# Side-chain swaps in a minibinder against a GNAT family N-acetyltransferase

The target was a GNAT family N-acetyltransferase from Hyphomicrobiales, possibly a single domain of the protein. Its site combined a helical face with neighbouring strands and loops.

Target sequence: MTGDDIFEVARIAPAGADAVYGLVAMLHPEVTPDGWAAFVREHSRDGARPRGVFALRDARGMPHALFTFRVAQTIEGGTALEISELAMLRLPGTHLVDAMLRFANQLAVELELPRIAISLERSAAWPQDRDALQRSGFQVDRVMVLGRARMEPARWN

Starting design, an 87-residue minibinder: QREKLMRQAKELEDAAKKLAKEATDSIVKTSLYLGEYFANLLYEFLKNHDSDDPEEIEQVERNIRFLLRQLRQLKRVMRRQMRRARQ

Predicted starting complex, target first:
């Protein structure tokens, strides 16, 4: 019943990508195992700024959520910790966003980052997500809308 | 309502387990066992929670529909893989 205290955060190195692919396949069935492995490699590459992939696992080691994180520079100046949902299965009674926020705050402090930006899929439809963010003082900053590019097959040929 | 959802969650669990045993691709097999695991968690939540909170019920219904859709998709992947293996 105590959802957020039972989830462990685990960094997912490229060598560990296969272990969590089951969750990816369930939530993004067009993503192939090779495509997922390549995604993890790209988002774990050493670069000028830290980035990576992490999972939330329950007490039995089963993944319930996958996120990316990266340190990004903002136009206002300074840097922020950006966290984006890749896959999350929101089972009733689990508090995945609370567990993710604990990790995000810990990482932001460790990296001396003053701001955290979080992107969640359809969080307006999940009251637990909204409640967790509000308790932690997050505010809506921007809304992302998704659409299909307007191109016709003949133009591509 | 709760009883129907518990039945559906149990049926999903059983179907995922059966398909996982049939799967030959280790990654598809792992995904199906994860689906079985999540279906069992939904069943146990309903069994152990004596609440008709509409928000929780809607969340369970969403999860069941989602798992069913994904199970069907994994089954299609399995059939494609079996056909390619015979060529």

The binder's second helix lay across target Tyr21, Leu23, Met26, Met62 and Leu91, while its third helix met target Pro29, Arg90, Pro92 and Trp126. Every effect on binding described here was computed from modelled structures, and nothing was measured.

## 1. p.Phe38Arg and p.Phe45Gln

With p.Phe38Arg and p.Phe45Gln in helix 2, the binder was predicted to bind far worse than the starting design. Binder Phe38 had nestled among target Leu23, Met26, His64, Leu89 and Leu91, and binder Phe45 had rested on target Pro92. The variant could not be placed reliably, so its contacts were unknown. Putting a charge into a largely nonpolar patch was a likely cost, but the two swaps were not separated.

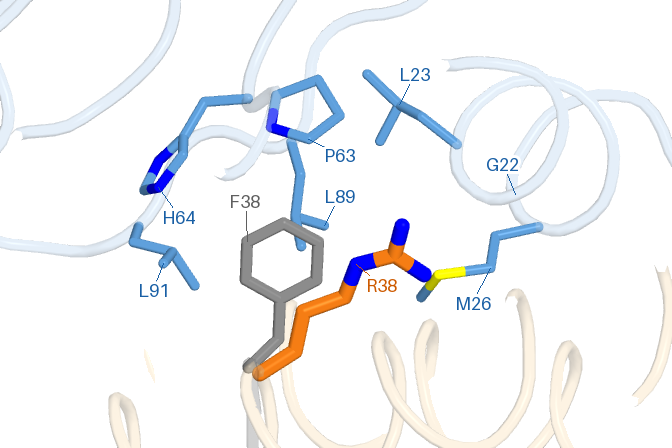
The p.Phe38Arg variant laid onto the earlier pose, with the old side chain gray, the new one orange, and target residues including Met26, Leu89 and Leu91 blue. Each close-up shows one of several predicted models, with close polar atoms joined by dashes; only those that persist from model to model count as bonds in the text.

## 2. p.Leu42Asn and p.Phe66Trp

Pairing p.Leu42Asn in helix 2 with p.Phe66Trp in helix 3 reduced predicted binding. Binder Asn42 still touched target Leu91 but no longer Pro92, while binder Trp66 met the same target residues as the phenylalanine: Met26, Leu27 and Leu89. Nearby packing rearranged, with binder Leu34 leaving target Met26 and binder Phe38 leaving target Leu23.

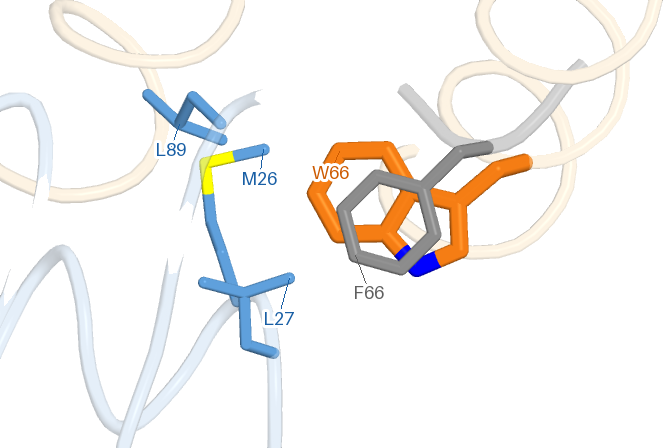
The p.Phe66Trp swap beside target Met26, Leu27 and Leu89.

## 3. p.Phe66Trp

On its own, p.Phe66Trp was also predicted to impair binding. The larger ring found no new partners, and binder Gln59 lost its hydrogen bond to the backbone of target Arg90. Extra bulk here may have disturbed the seating of helix 3.

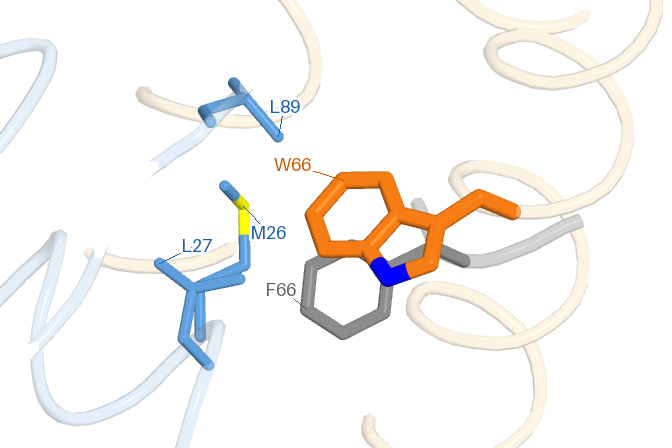
The single swap p.Phe66Trp with target Met26, Leu27 and Leu89.

## 4. p.Ser31Gly and p.Phe45Asp

Computed binding went down sharply with p.Ser31Gly and p.Phe45Asp, both in helix 2. Binder position 31 only grazed the target before and after, whereas Asp45 kept little of the ring's contact with target Pro92. Binder Gln59 also came off that proline. A carboxylate is a poor substitute for an aromatic face, and glycine tends to destabilize helices, so either swap could have contributed.

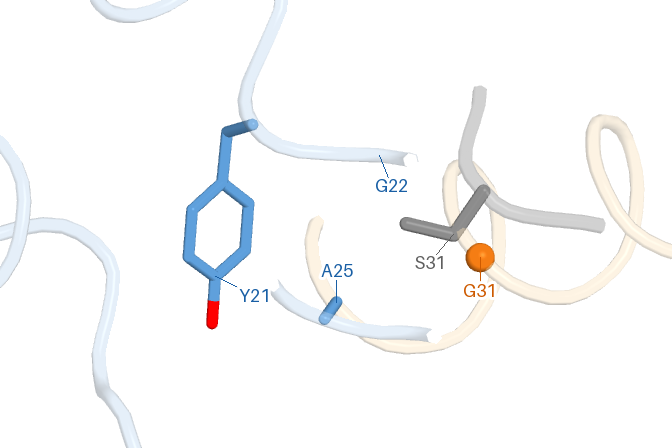
The p.Ser31Gly swap near target Tyr21, Gly22 and Ala25.

## 5. p.Gln59Phe

The predicted effect of p.Gln59Phe in helix 3 was strongly negative. The glutamine had formed hydrogen bonds with target Gln128 and the Arg90 backbone. Phenylalanine lay against target Arg90, Leu91, Pro92 and Trp126 but could make neither bond. Broader packing apparently did not compensate for the lost polar interactions.

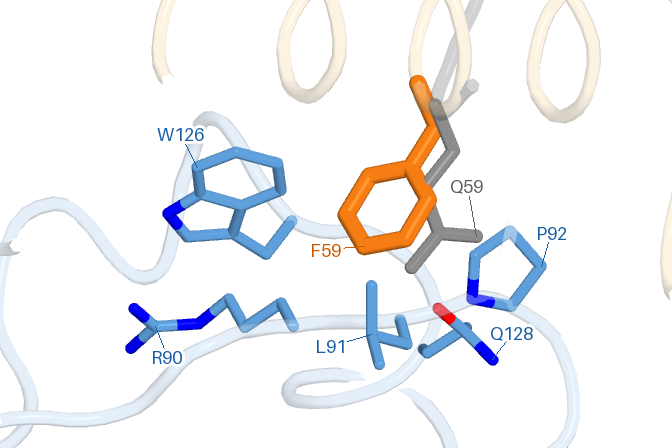
The p.Gln59Phe swap among target Arg90, Pro92, Trp126 and Gln128.

## 6. p.Gln59Glu

At the same position, p.Gln59Glu was predicted to impair binding. Glutamate kept the hydrogen bond to target Gln128 but lost the Arg90 backbone bond and the contact with Trp126. Although shaped like glutamine, it cannot donate a hydrogen bond, so this round and the previous one both suggested a role for the amide. The starting design remained the best design so far.

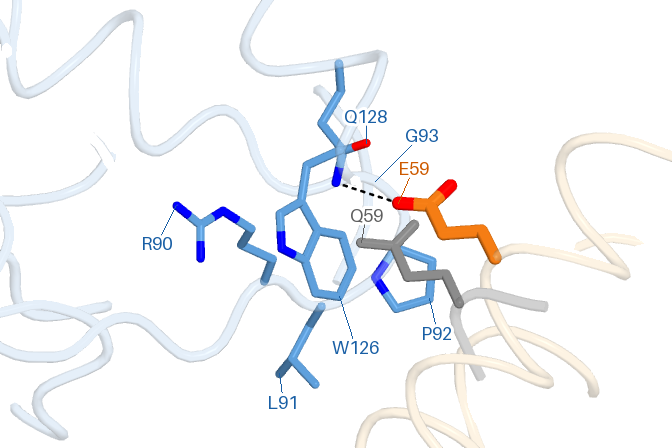
The p.Gln59Glu swap with target Arg90, Pro92, Trp126 and Gln128.

## 7. p.Ile27Lys

Predicted binding was essentially unchanged by p.Ile27Lys in helix 2. Lysine preserved the isoleucine's packing against target Tyr21 and Pro33 and added a salt bridge to target Asp18. The cost of taking the charges partly out of water may have offset their attraction. The swap was not kept.

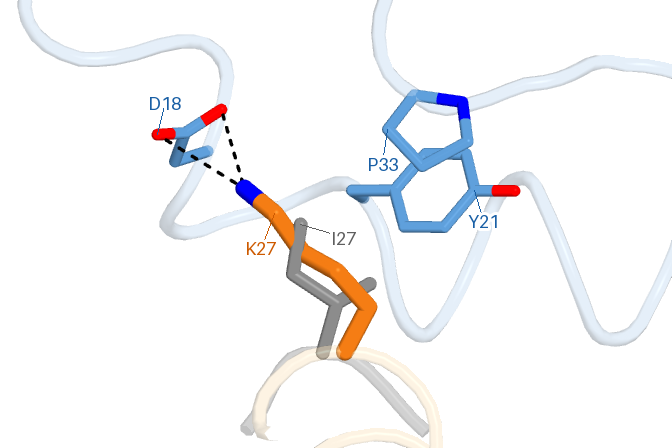
The p.Ile27Lys swap beside target Asp18, Tyr21 and Pro33.

## 8. p.Leu34Trp and p.Met82Ala

Together, p.Leu34Trp in helix 2 and p.Met82Ala in helix 3 were predicted to improve binding. The leucine had touched target Leu23 and Met26. Tryptophan kept both, reached target Gly22, Met62, Pro63 and Leu89, and formed a hydrogen bond to the Pro63 backbone. Binder position 82 had no lasting target contact in either form, making the indole the likelier cause, though this round did not isolate it. Both swaps were carried forward.

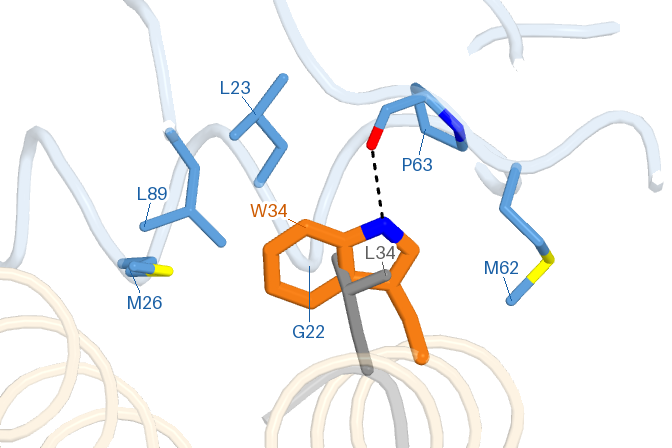
The p.Leu34Trp swap among target Leu23, Met26, Met62, Pro63 and Leu89.

## 9. p.Ser26Arg and p.Ile27Arg

Adding p.Ser26Arg and p.Ile27Arg to helix 2 greatly reduced predicted binding relative to the best design so far. Binder position 26 remained peripheral, while position 27 exchanged target Asp18, Tyr21 and Pro33 for Thr32. The binder shifted, breaking the hydrogen bonds from its Ser31 and Trp34 to the target backbone. Two adjacent bulky cations may not have fitted the earlier pose.

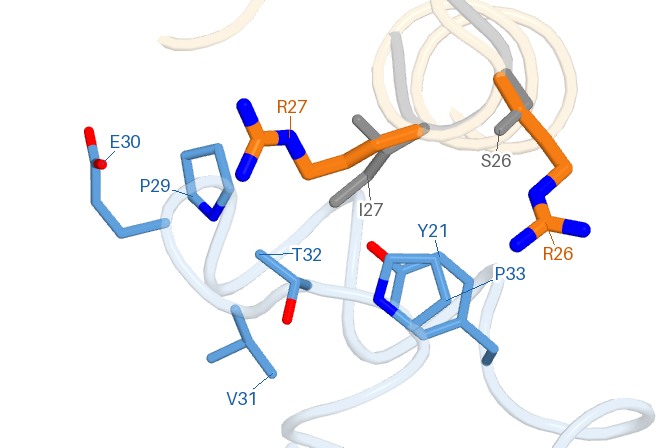
The p.Ser26Arg and p.Ile27Arg swaps, with the old binder laid onto the new pose near target Tyr21, Thr32 and Pro33.

## 10. p.Ile64Leu

Computed binding went down with p.Ile64Leu in helix 3. Neither side chain made sustained contact with the target, so the interface contacts did not explain the result.

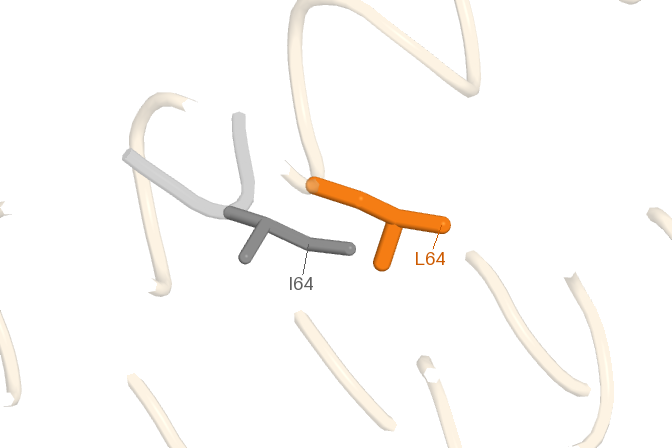
The p.Ile64Leu swap, with no target residue close enough to be drawn.

## 11. p.Phe66Val and p.Gln70Glu

A variant with p.Phe66Val and p.Gln70Glu in helix 3 was predicted to bind worse. Binder Val66 retained target Met26 and Leu27 and also touched Leu89, while binder Glu70 kept target Met26 but lost Ala25. Valine's modest helix propensity or an unpaired charge at position 70 could have been responsible. Neither swap was kept.

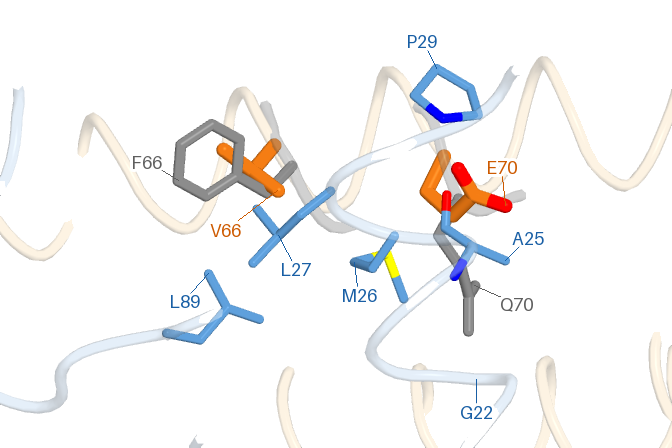
The p.Phe66Val and p.Gln70Glu swaps near target Ala25, Met26, Leu27 and Leu89.

## 12. p.Leu74Met

The predicted effect of p.Leu74Met in helix 3 was positive. Both side chains leaned on target Tyr21, and elsewhere binder Glu55 regained a contact with target Pro127. The flexible, unbranched methionine may have fitted the aromatic ring more closely. It became part of the best design so far.

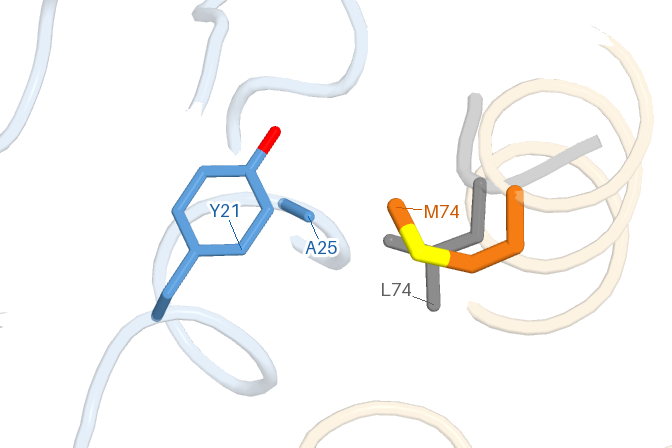
The p.Leu74Met swap beside target Tyr21 and Ala25.

## 13. p.Phe66Asp

With p.Phe66Asp in helix 3, computed binding went up. Aspartate gave up the ring's contact with target Leu27, stayed against Met26 and formed a salt bridge with target Arg122. Phenylalanine, tryptophan and valine could not offer that pairing, which suggested that complementary charge mattered more here than nonpolar surface. The swap was carried forward.

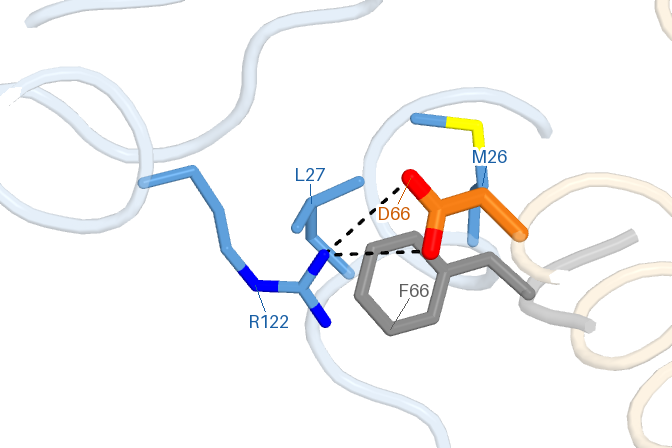
The p.Phe66Asp swap with target Met26, Leu27 and Arg122.

## 14. p.Gln70His

One helical turn along, p.Gln70His was predicted to impair binding. Histidine still lay against target Ala25 and Met26 but lacked the glutamine's hydrogen bond to the target Gly22 backbone. Binder Ser31 lost its bond to Gly22 as well. The stiffer ring probably could not place a donor where the amide had, and glutamine was retained.

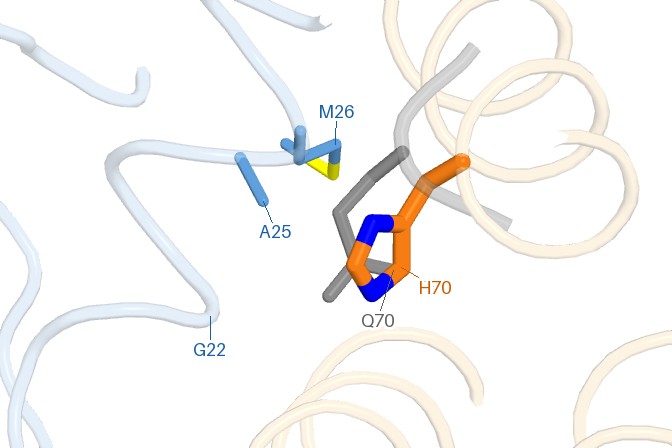
The p.Gln70His swap near target Gly22, Ala25 and Met26.

## 15. p.Ser31Asn and p.Tyr37Asp

Combining p.Ser31Asn and p.Tyr37Asp in helix 2 greatly reduced predicted binding. Binder Asn31 preserved the bond to target Gly22 and added contact with Tyr21. Binder Tyr37 had hydrogen-bonded to target Asp58 and lain along Arg60 and Met62, whereas aspartate merely brushed Met62. Losing those interactions, perhaps with repulsion from target Asp58, seemed the likelier cause, although neither swap was tried alone.

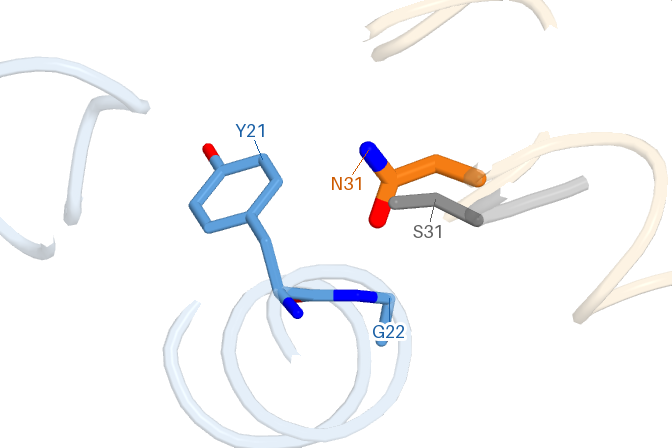
The p.Ser31Asn swap beside target Tyr21 and Gly22.

## 16. p.Trp34Phe

The p.Trp34Phe variant in helix 2 was predicted to bind worse. Phenylalanine covered much of the same surface but lost target Leu89 and the hydrogen bond to the Pro63 backbone. Binder Ser31 also lost its bond to target Gly22, and binder Met74 left target Tyr21. This single swap supported the inference that the indole's reach and NH donor suited the position.

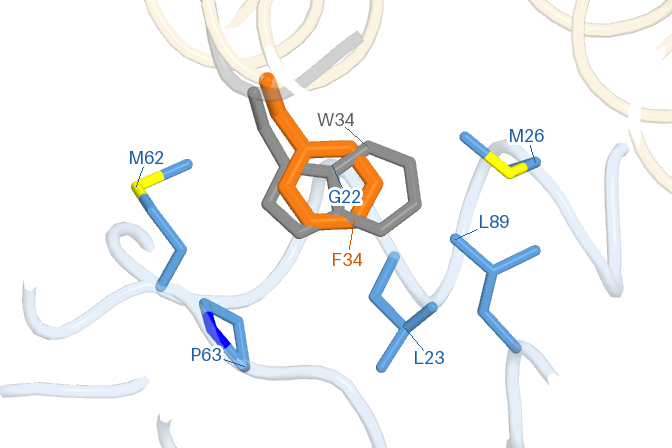
The p.Trp34Phe swap among target Leu23, Met26, Met62, Pro63 and Leu89.

## The resulting design

The best design overall came from round 13 and carried p.Leu34Trp, p.Phe66Asp, p.Leu74Met and p.Met82Ala. It was predicted to bind far better than the starting design, and its interface was modelled with confidence.

Final sequence: QREKLMRQAKELEDAAKKLAKEATDSIVKTSLYWGEYFANLLYEFLKNHDSDDPEEIEQVERNIRDLLRQLRQMKRVMRRQARRARQ

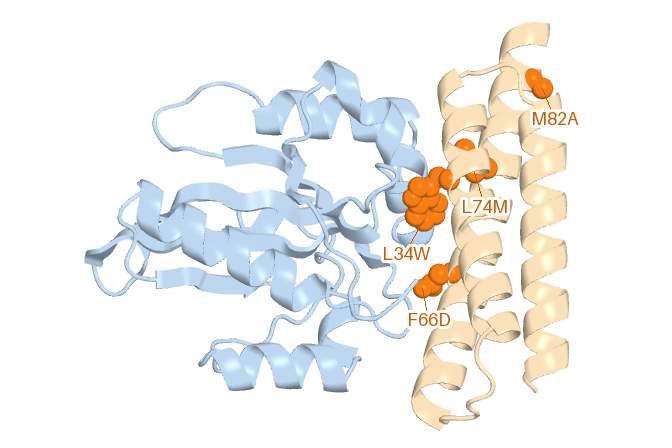
The whole final complex, with the target pale blue, the binder pale orange and the side chains that differ from the start as orange spheres.

## What this target wants from a binder

On binder helix 2, the predictions favored an aromatic face. Trp34 had the most direct support, spanning target Met26 and Leu89 while bonding to the Pro63 backbone. Binder Tyr37 engaged target Asp58, binder Phe38 covered target Leu89 and Leu91, and binder Phe45 met target Pro92, though these three were changed only in paired swaps. Position 27 accepted isoleucine or lysine against target Tyr21 and Pro33.

On binder helix 3, the predictions favored a more polar face: aspartate at 66 for target Arg122, glutamine at 70 for the target Gly22 backbone, and glutamine at 59 beside target Pro92 and Trp126, although its early hydrogen bonds were absent from the final model. Methionine was preferred to leucine at 74, against target Tyr21.

The predictions argued against replacing the helix 2 aromatics with charged residues, placing arginines at both 26 and 27, enlarging the ring at 66, or giving up the glutamines at 59 and 70. They also disfavored leucine at 64, a conservative swap with no lasting target contact.